Antibody Fv variants against toxin HicA

Target, toxin HicA: MSRKPPVLKARELMAVLNKLGFRAIRQKGSHVFFQHGDGRSTLVPVHGGEDIGRGLLRQILREIQISPEDFTDLL

Starting Fv, with VH and VL each numbered sequentially: VH: EVQLVQSGAEVKKPGESLKISCKGSGYSFTRNLIGWVRQMPGKGLEWMGIIYPYDSDTRYSPSFQGQVTISADKSITTAYLQWSSLKASDTAMYYCARWNVFTGYDYWGQGTLVTVSS VL: DIVMTQTPLSSPVTLGQPASISCRSSQSLLDEYGINHLSWLQQRPGQPPRLLIYDASTRASGVPDRFSGSGAGTDFTLKISRVEAEDVGVYYCMQDDILPFTFGGGTKVEIK

In silico complex, binder last:
């Protein structure tokens, strides 16, 4: 059992990606590939109930070029 | 502006119940966690537990498991810390703090002094 | 549980001189994405704690640049380059990698 703090669910992250204009393009196993019309892309793990940890979230935000502040405002 | 405003100081007798509050404003209450921290007079900080108001997922320090209840009411953006039966050793300052996934405990309430004495 | 050990317990410092506070964790706080889950808090007399540094080395908003954090894994340092009167207080390190979150015992910075 992970003793990591509960932080963010994959569906919450995907909702923000949609608000930013990213769309799910395809799923490869437990990962959904998101792409924006301008060419930015990222992968989101969608295992049932999986939390998105602090480090992975920071990596995703870097890939989509969104500050933590802007991301938080969209939640 | 992010604010955490706690309920006022309490003077109680041993065996009485108590519920203190922490009202958050200026941010997404359900997307940030609220932790509770005890500071006994002249002592350091002790982590008591944390709640994710989004789904009420609540985790306690082993030292406080069964001793207190942490809860939240997202309709009024308020977290609570409560005791069913206070002891003199519960005399302390109690802080709530927002835990943000990026920055950690970045905003703190002003504290609630709880004094438990005969 | 992760044990956090701070040294020194007390750091009397002459105004304008540097102060250095050490924090050691009983296990690595470094995650697989390169983040150290270590924060530094300041508690001025009679006030709630205030976040100074998160992720071991990133200053929180509004924190003067005389405060700096360094270190990785199990060994971390908070430095105040030139201590000012307003820096008097108790400083805590804290890990937020795994539950339960744990604090160091605190270091009192005081003017001598």
């Amino acid at each position: 059992m992970s003793r990591k703090p509960p932080v963010l669910k994959a569906r919450e992250l995907m909702a923000v990606l949609n608000k930013l204009g990213f769309r799910a393009i395809r799923q490869k196993g437990s990962h959904v590939f998101f792409q924006h019309g301008d060419g930015r892309s990222t992968l989101v793990p969608v295992h049932g109930g999986e939390d998105i940890g602090r480090g992975l979230l920071r990596q995703i935000l870097r890939e989509i070029q969104i500050s933590p502040e802007d991301f938080t405002d969209l939640l | 502006e992010v604010q955490l405003v706690q309920s006022g100081a309490e003077v109680k007798k041993p065996g009485e119940s108590l519920k203190i509050s922490c009202k958050g404003s200026g941010y997404s209450f359900t997307r940030n966690l609220i932790g509770w921290v005890r500071q006994m007079p002249g002592k350091g900080l002790e982590w008591m537990g944390i709640i994710y108001p989004y789904d009420s997922d609540t985790r306690y320090s082993p030292s406080f498991q069964g001793q207190v209840t942490i809860s939240a009411d997202k309709s009024i953006t308020t977290a609570y810390l409560q005791w069913s039966s206070l002891k003199a050793s519960d005399t302390a300052m109690y802080y709530c703090a927002r835990w943000n996934v990026f920055t950690g405990y970045d905003y703190w309430g002003q504290g609630t002094l709880v004094t438990v004495s005969s | 549980d992760i044990v956090m050990t701070q040294t020194p317990l007390s750091s009397p410092v002459t105004l304008g001189q540097p102060a250095s506070i050490s924090c050691r964790s009983s296990q690595s706080l470094l995650d697989e994405y390169g983040i150290n889950h270590l924060s530094w808090l300041q508690q001025r007399p009679g006030q709630p704690p205030r976040l100074l540094i998160y992720d071991a080395s990133t200053r929180a908003s509004g924190v003067p640049d005389r405060f700096s954090g360094s270190g990785a894994g199990t060994d971390f340092t908070l430095k105040i380059s030139r201590v000012e009167a307003e820096d008097v207080g108790v400083y805590y390190c804290m890990q937020d990698d795994i539950l339960p979150f744990t604090f160091g015992g605190g270091t009192k910075v005081e003017i001598k």

All structures and binding changes described here were predicted by computation, and none was measured.

1. VL H37Y, in CDR-L1, made predicted binding much stronger than in the starting design. The histidine had lain against target R54 and hydrogen-bonded to it. Tyrosine still rested on R54 but bonded to the backbone of target G55, while VL D96 gained a backbone hydrogen bond to R54. The longer side chain probably fitted this helix better. This variant became the current lead.

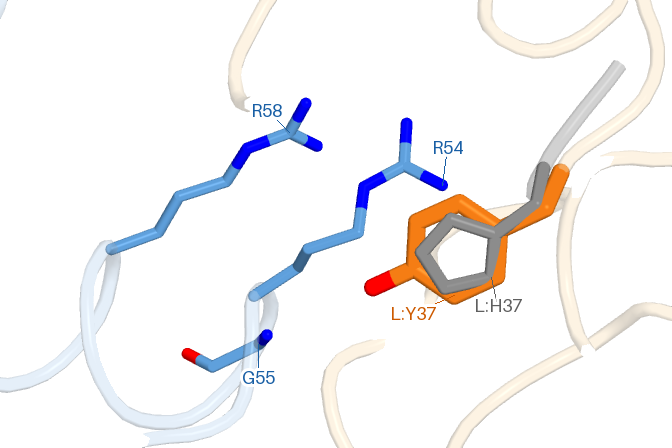
VL H37Y with target R54, G55 and R58, showing the old side chain in gray, the new one in orange and target residues in blue. Dashes in these pictures mark polar contacts in a single prediction; the discussion ignores those that don't recur across predictions.

2. VH L33Y with VL Y37E/D96Y/P100W ranked far worse than the current lead. No reliable complex emerged, so contacts could not explain the drop. The mutations did remove the VL Y37 ring and the VL D96 charge, both of which had engaged target R54.

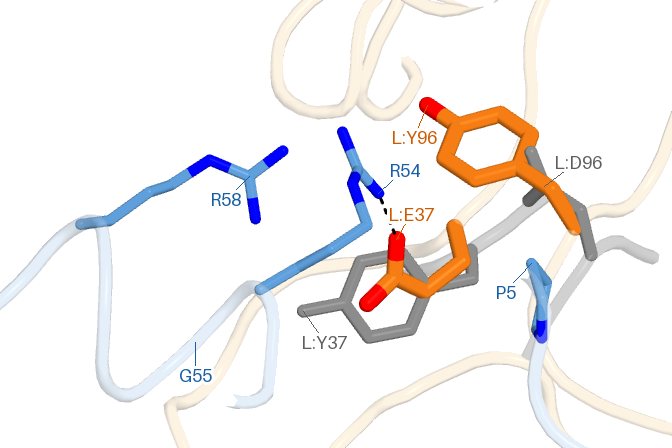
VL Y37E/D96Y with target P5, R54, G55 and R58.

3. VH S28N, in CDR-H1, left computed binding about level. Neither residue made a lasting contact with HicA, which probably explains the indifference, although contacts with target M1 and L57 lapsed elsewhere. The mutation was not kept.

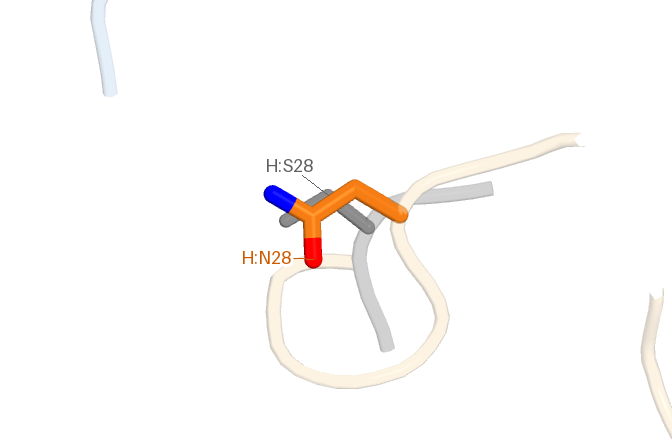
VH S28N, with no target residue close enough to draw.

4. With VH Y54H/D55N and VL Y33F/F101M, the modelled interface improved. In CDR-H2, VH H54 hydrogen-bonded to target E12, where tyrosine had only leaned against it, and VH position 55 still had no steady partner. VL F33 kept the contacts with target G55, L56 and Q59, and VL M101 stayed against target P5. The new hydrogen bond may have helped, but its effect was not isolated. All four mutations were carried into the current lead.

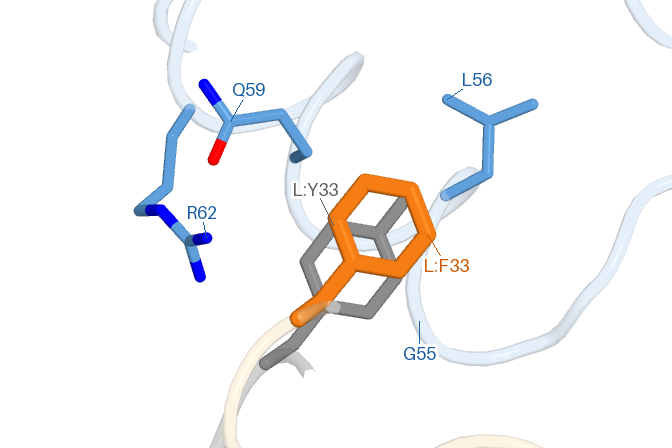
VL Y33F with target G55, L56, Q59 and R62.

5. VH V101F with VL F33L/Y37D/M101F sent computed binding sharply down. The antibody could not be placed with confidence, leaving the cause open. Losing the VL Y37 ring beside target R54 and G55 was one plausible contributor.

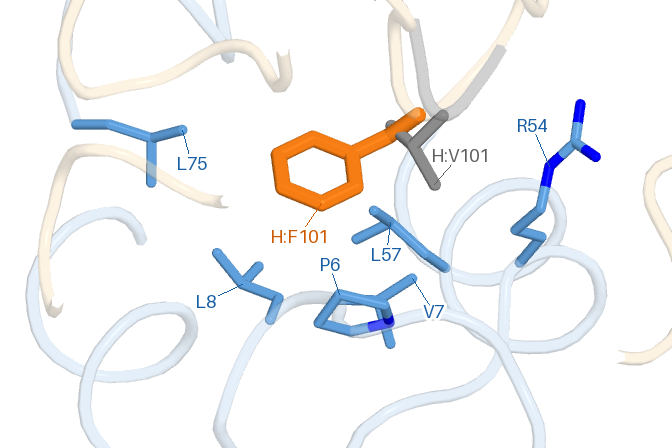
VH V101F with target V7, L8, R54 and L57.

6. VH L33Y with VL D31I/D97P/I98L also ranked far worse, again without a dependable structure to interpret. In the current lead, VL D97 formed a salt bridge with target K4. Proline could not supply that charge and may also have distorted CDR-L3.

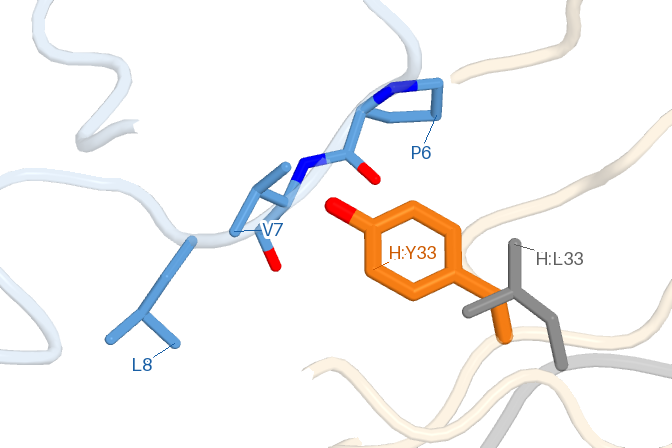
VH L33Y with target P6, V7 and L8.

7. After VH H54D/D57N/R59K and VL F33L, the modelled interaction got much weaker. VH D54 put a negative charge beside target E12 in place of a hydrogen bond, which was probably repulsive. CDR-H2 also lost its bonds to the backbone of target S2 and V7 and loosened around P6. VL L33 no longer reached target Q59.

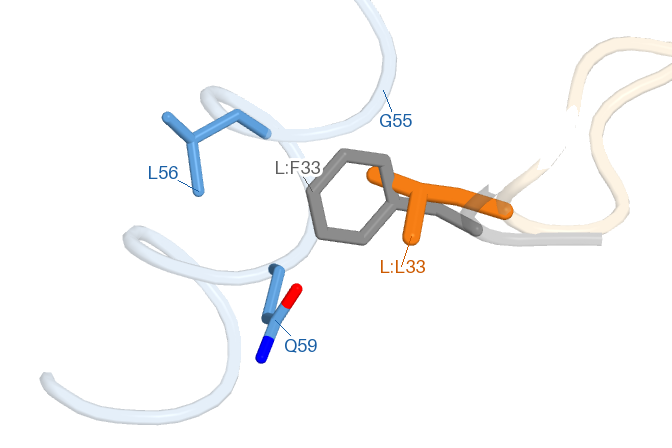
VL F33L with target G55, L56 and Q59.

8. VL F33Y, a return to the starting residue, made no appreciable difference to predicted binding. Both rings lay against target G55, L56 and Q59, so the hydroxyl appeared dispensable. This suggested that the gain in trial 4 came from the other mutations. The current lead kept phenylalanine.

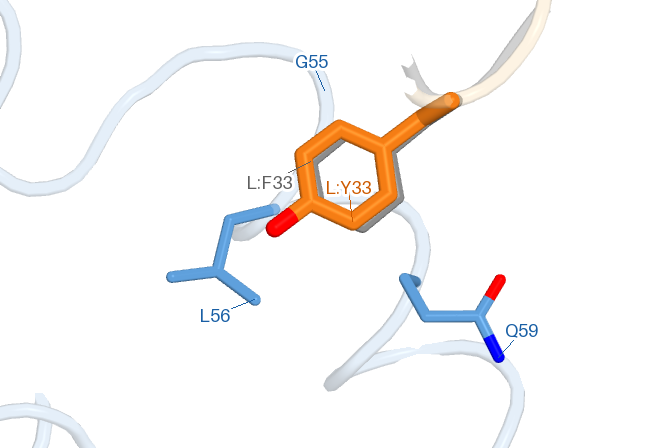
VL F33Y with target G55, L56 and Q59.

9. VH Y52F, in CDR-H2, weakened predicted binding. The ring still sat against target P6, but without the hydroxyl it lost its hydrogen bond to the backbone of V7. Unlike the hydroxyl at VL 33, this one had a partner, and it probably helped pin the target's N-terminal loop.

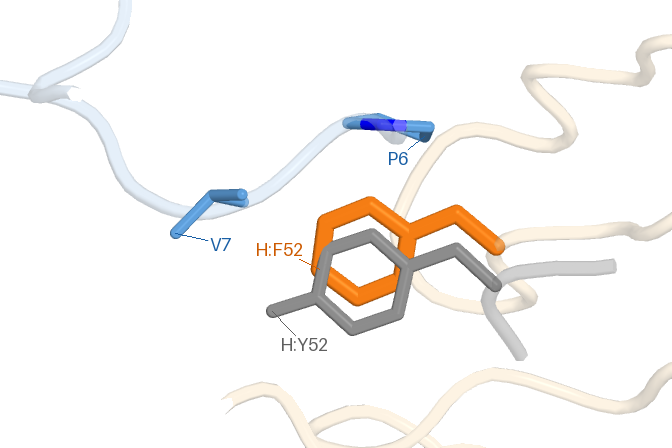
VH Y52F with target P6 and V7.

10. With VH R59T and VL I35V/D96L/L99N, the modelled interface deteriorated badly. In CDR-L3, VL L96 kept the backbone hydrogen bond to target R54 but lost the salt bridge. VL N99 bonded to the backbone of target S2 and K4 while giving up leucine's packing against K4 and P5. VH T59 only grazed S2, and VH H54 lost its bond to target E12. The added polar contacts apparently could not offset these losses.

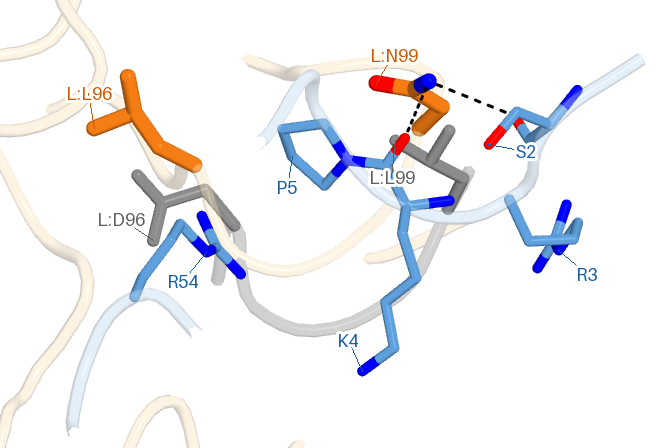
VL D96L/L99N with target S2, R3, K4, P5 and R54.

11. VL L99Y brought computed binding down. Locally, tyrosine preserved the contacts with target R3, K4 and P5. Across the interface, however, VH Y52 and H54 lost their hydrogen bonds to target V7 and E12, and VH D57 came away from target P6. The bulkier residue may have shifted HicA relative to CDR-H2.

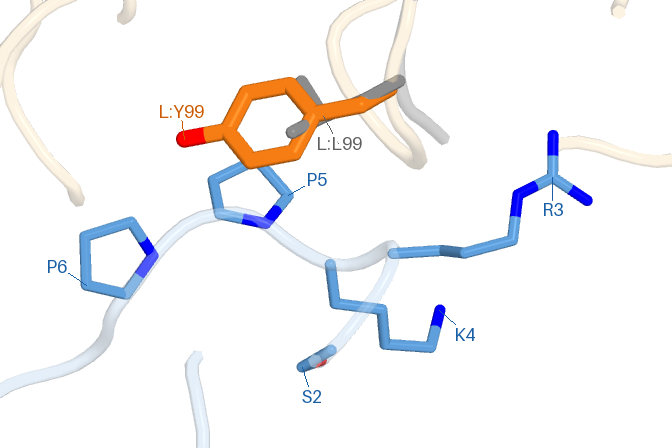
VL L99Y, with the old binder laid onto the new pose, beside target S2 through P6.

12. VH D57E/V101F with VL F33Y/I98N ranked about the same as the current lead and was not adopted. In CDR-H3, VH F101 traded side-chain contact with target R54 for L8, keeping V7 and its backbone bond to R54. VL N98 added a hydrogen bond to target K4, while VH E57 brought its negative charge near target D51. Gains and costs may have cancelled.

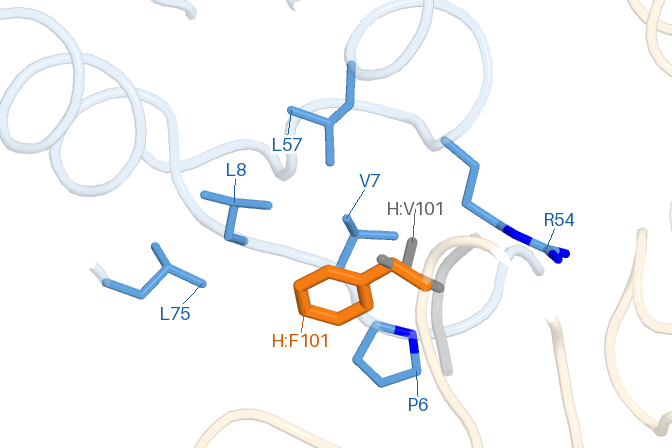
VH V101F with target V7, L8, R54 and L57.

13. For VH D57E/W99Y with VL D97S/L99F, predicted binding was much weaker. VL S97 could not form the salt bridge with target K4, and VH E57 lost touch with target P6. VH Y99 and the backbone of VL S97 made new hydrogen bonds to target R54, but those from VH Y52, H54 and V101 to the target disappeared. The damage could not be assigned to any one mutation.

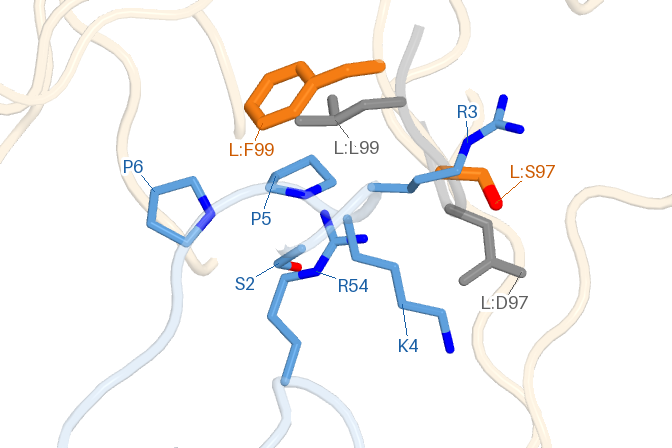
VL D97S/L99F with target R3, K4, P5 and R54.

14. VH R31Y/Y52H/V101Y with VL Y37N ranked worse. VH Y101 extended to target L57, L61 and P68, but neighbouring VH F102 lost L57 and L61, suggesting that the rings competed for one hydrophobic patch. VH Y31 replaced the salt bridge to target E12 with a hydrogen bond, and VL N37 bonded to target R54 instead of G55. More contact at one position did not add up to a better modelled interface.

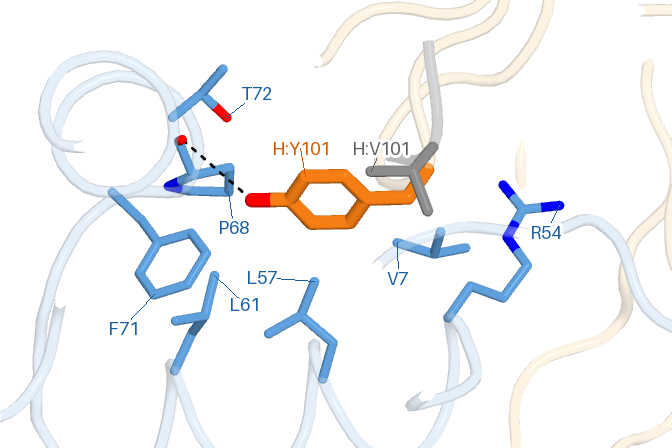
VH V101Y with target V7, R54, L57, L61 and P68.

15. VH R31K/F102Y with VL F33T/L99V made the modelled interaction far weaker. VH Y102 lost target L57 and F71, perhaps because a hydroxyl suited that nonpolar surface poorly. VH K31 did not maintain the salt bridge to target E12. The smaller VL T33 and V99 also covered less, giving up target L56 and Q59, and K4 and P5, respectively.

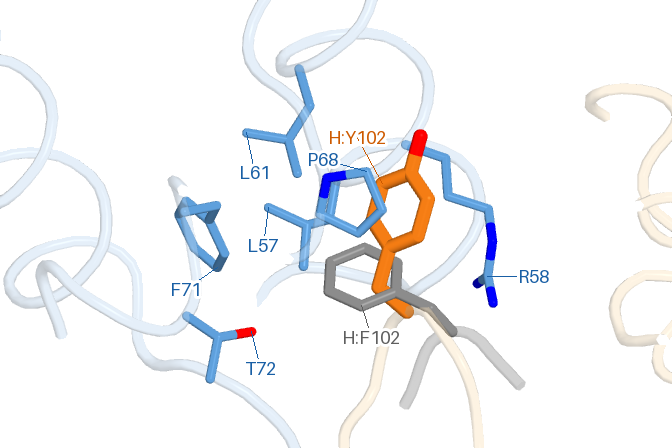
VH F102Y with target L57, R58, L61, P68 and F71.

16. With VL D97I alone, computed binding went down steeply. Aspartate had paired with target K4, whereas isoleucine merely brushed it. The salt bridge therefore looked important, consistent with the poor rankings of the combinations carrying proline or serine here.

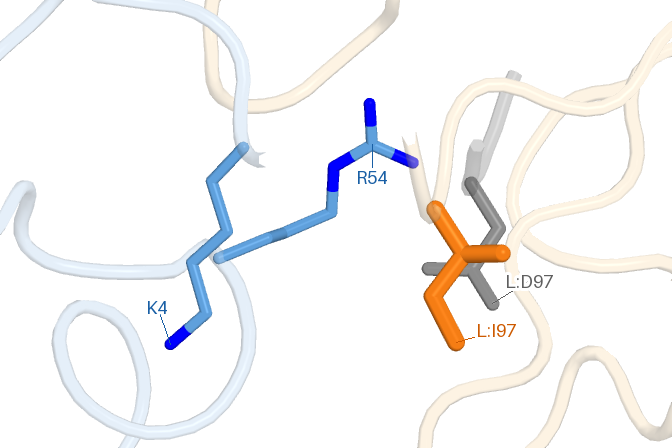
VL D97I with target K4 and R54.

17. VH R31V/R59S with VL Y37F/D55G caused a large deterioration in the modelled interface. Salt bridges vanished between VH 31 and target E12, and between VL 55 in CDR-L2 and target R58. VL F37 stayed against target R54 but could not bond to G55, and CDR-H2 lost its hydrogen bonds to target S2, V7 and E12. Several of these polar losses probably contributed.

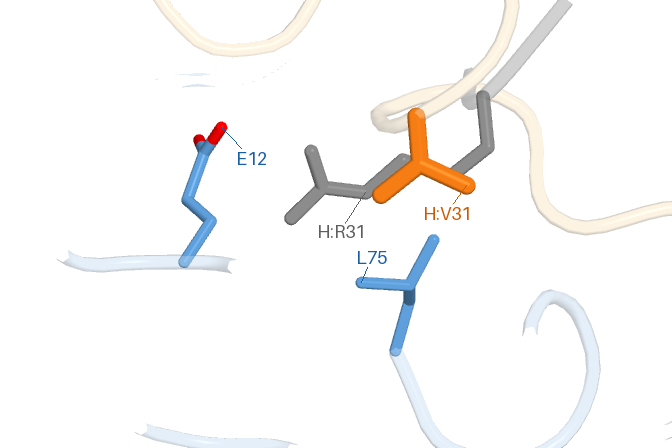
VH R31V with target E12 and L75.

18. VH L33Y/Y52F/R59E with VL I98A gave weaker predicted binding. VH Y33 gained a hydrogen bond to the backbone of target P6, and VH E59 exchanged a bond to target S2 for a salt bridge with R3. However, VH F52 had no stable contact, and VH H54 let go of target E12. VH Y52F had already been costly alone, so it may account for part of this result.

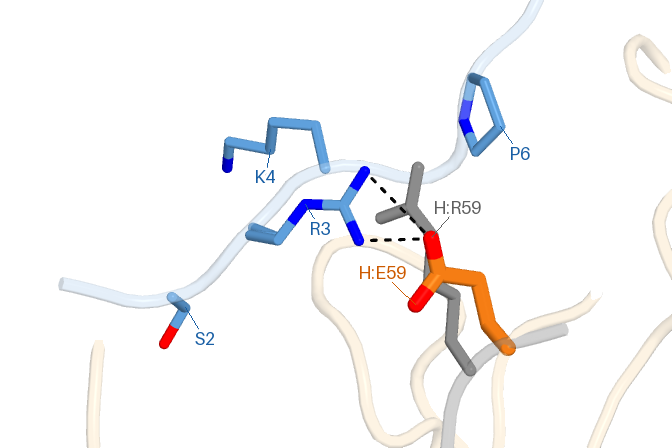
VH R59E with target S2, R3, K4 and P6.

The best design overall was the variant from trial 4, carrying VH Y54H/D55N and VL Y33F/H37Y/F101M. It ranked far better than the start, and its interface was predicted with moderate confidence.

Final sequence: VH: EVQLVQSGAEVKKPGESLKISCKGSGYSFTRNLIGWVRQMPGKGLEWMGIIYPHNSDTRYSPSFQGQVTISADKSITTAYLQWSSLKASDTAMYYCARWNVFTGYDYWGQGTLVTVSS VL: DIVMTQTPLSSPVTLGQPASISCRSSQSLLDEFGINYLSWLQQRPGQPPRLLIYDASTRASGVPDRFSGSGAGTDFTLKISRVEAEDVGVYYCMQDDILPMTFGGGTKVEIK

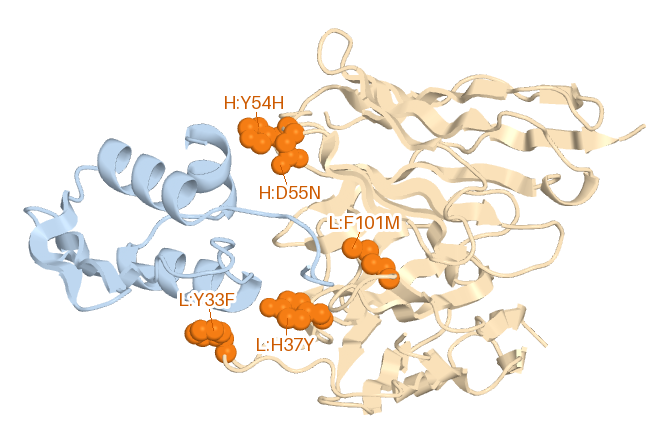
The whole final complex, with HicA in pale blue, the antibody in pale orange and side chains that differ from the start as orange spheres.

Against HicA, the predictions favored matched charges: aspartates at VL 97, 96 and 55 facing target K4, R54 and R58, and VH R31 with a hydrogen-bonding VH H54 facing target E12. Of these, only VL D97 was tested alone. They also favored tyrosines whose hydroxyls could reach the target backbone, namely VL Y37 at target G55 and VH Y52 at target V7, each supported by a single mutation.

For the nonpolar contacts, the best-ranked design used VH F102 on the helical patch of target L57, L61, P68 and F71, a compact VH V101 beside it, and VL L99 along target R3 to P5. Either phenylalanine or tyrosine served at VL 33. The predictions argued against removing the VL D97 charge or the VH Y52 hydroxyl, and against enlarging VL L99 to tyrosine. With less certainty, since the evidence came from combined mutations, they also disfavored an acid next to target E12, loss of the other salt bridges, and non-aromatic residues at VL 33 or 37.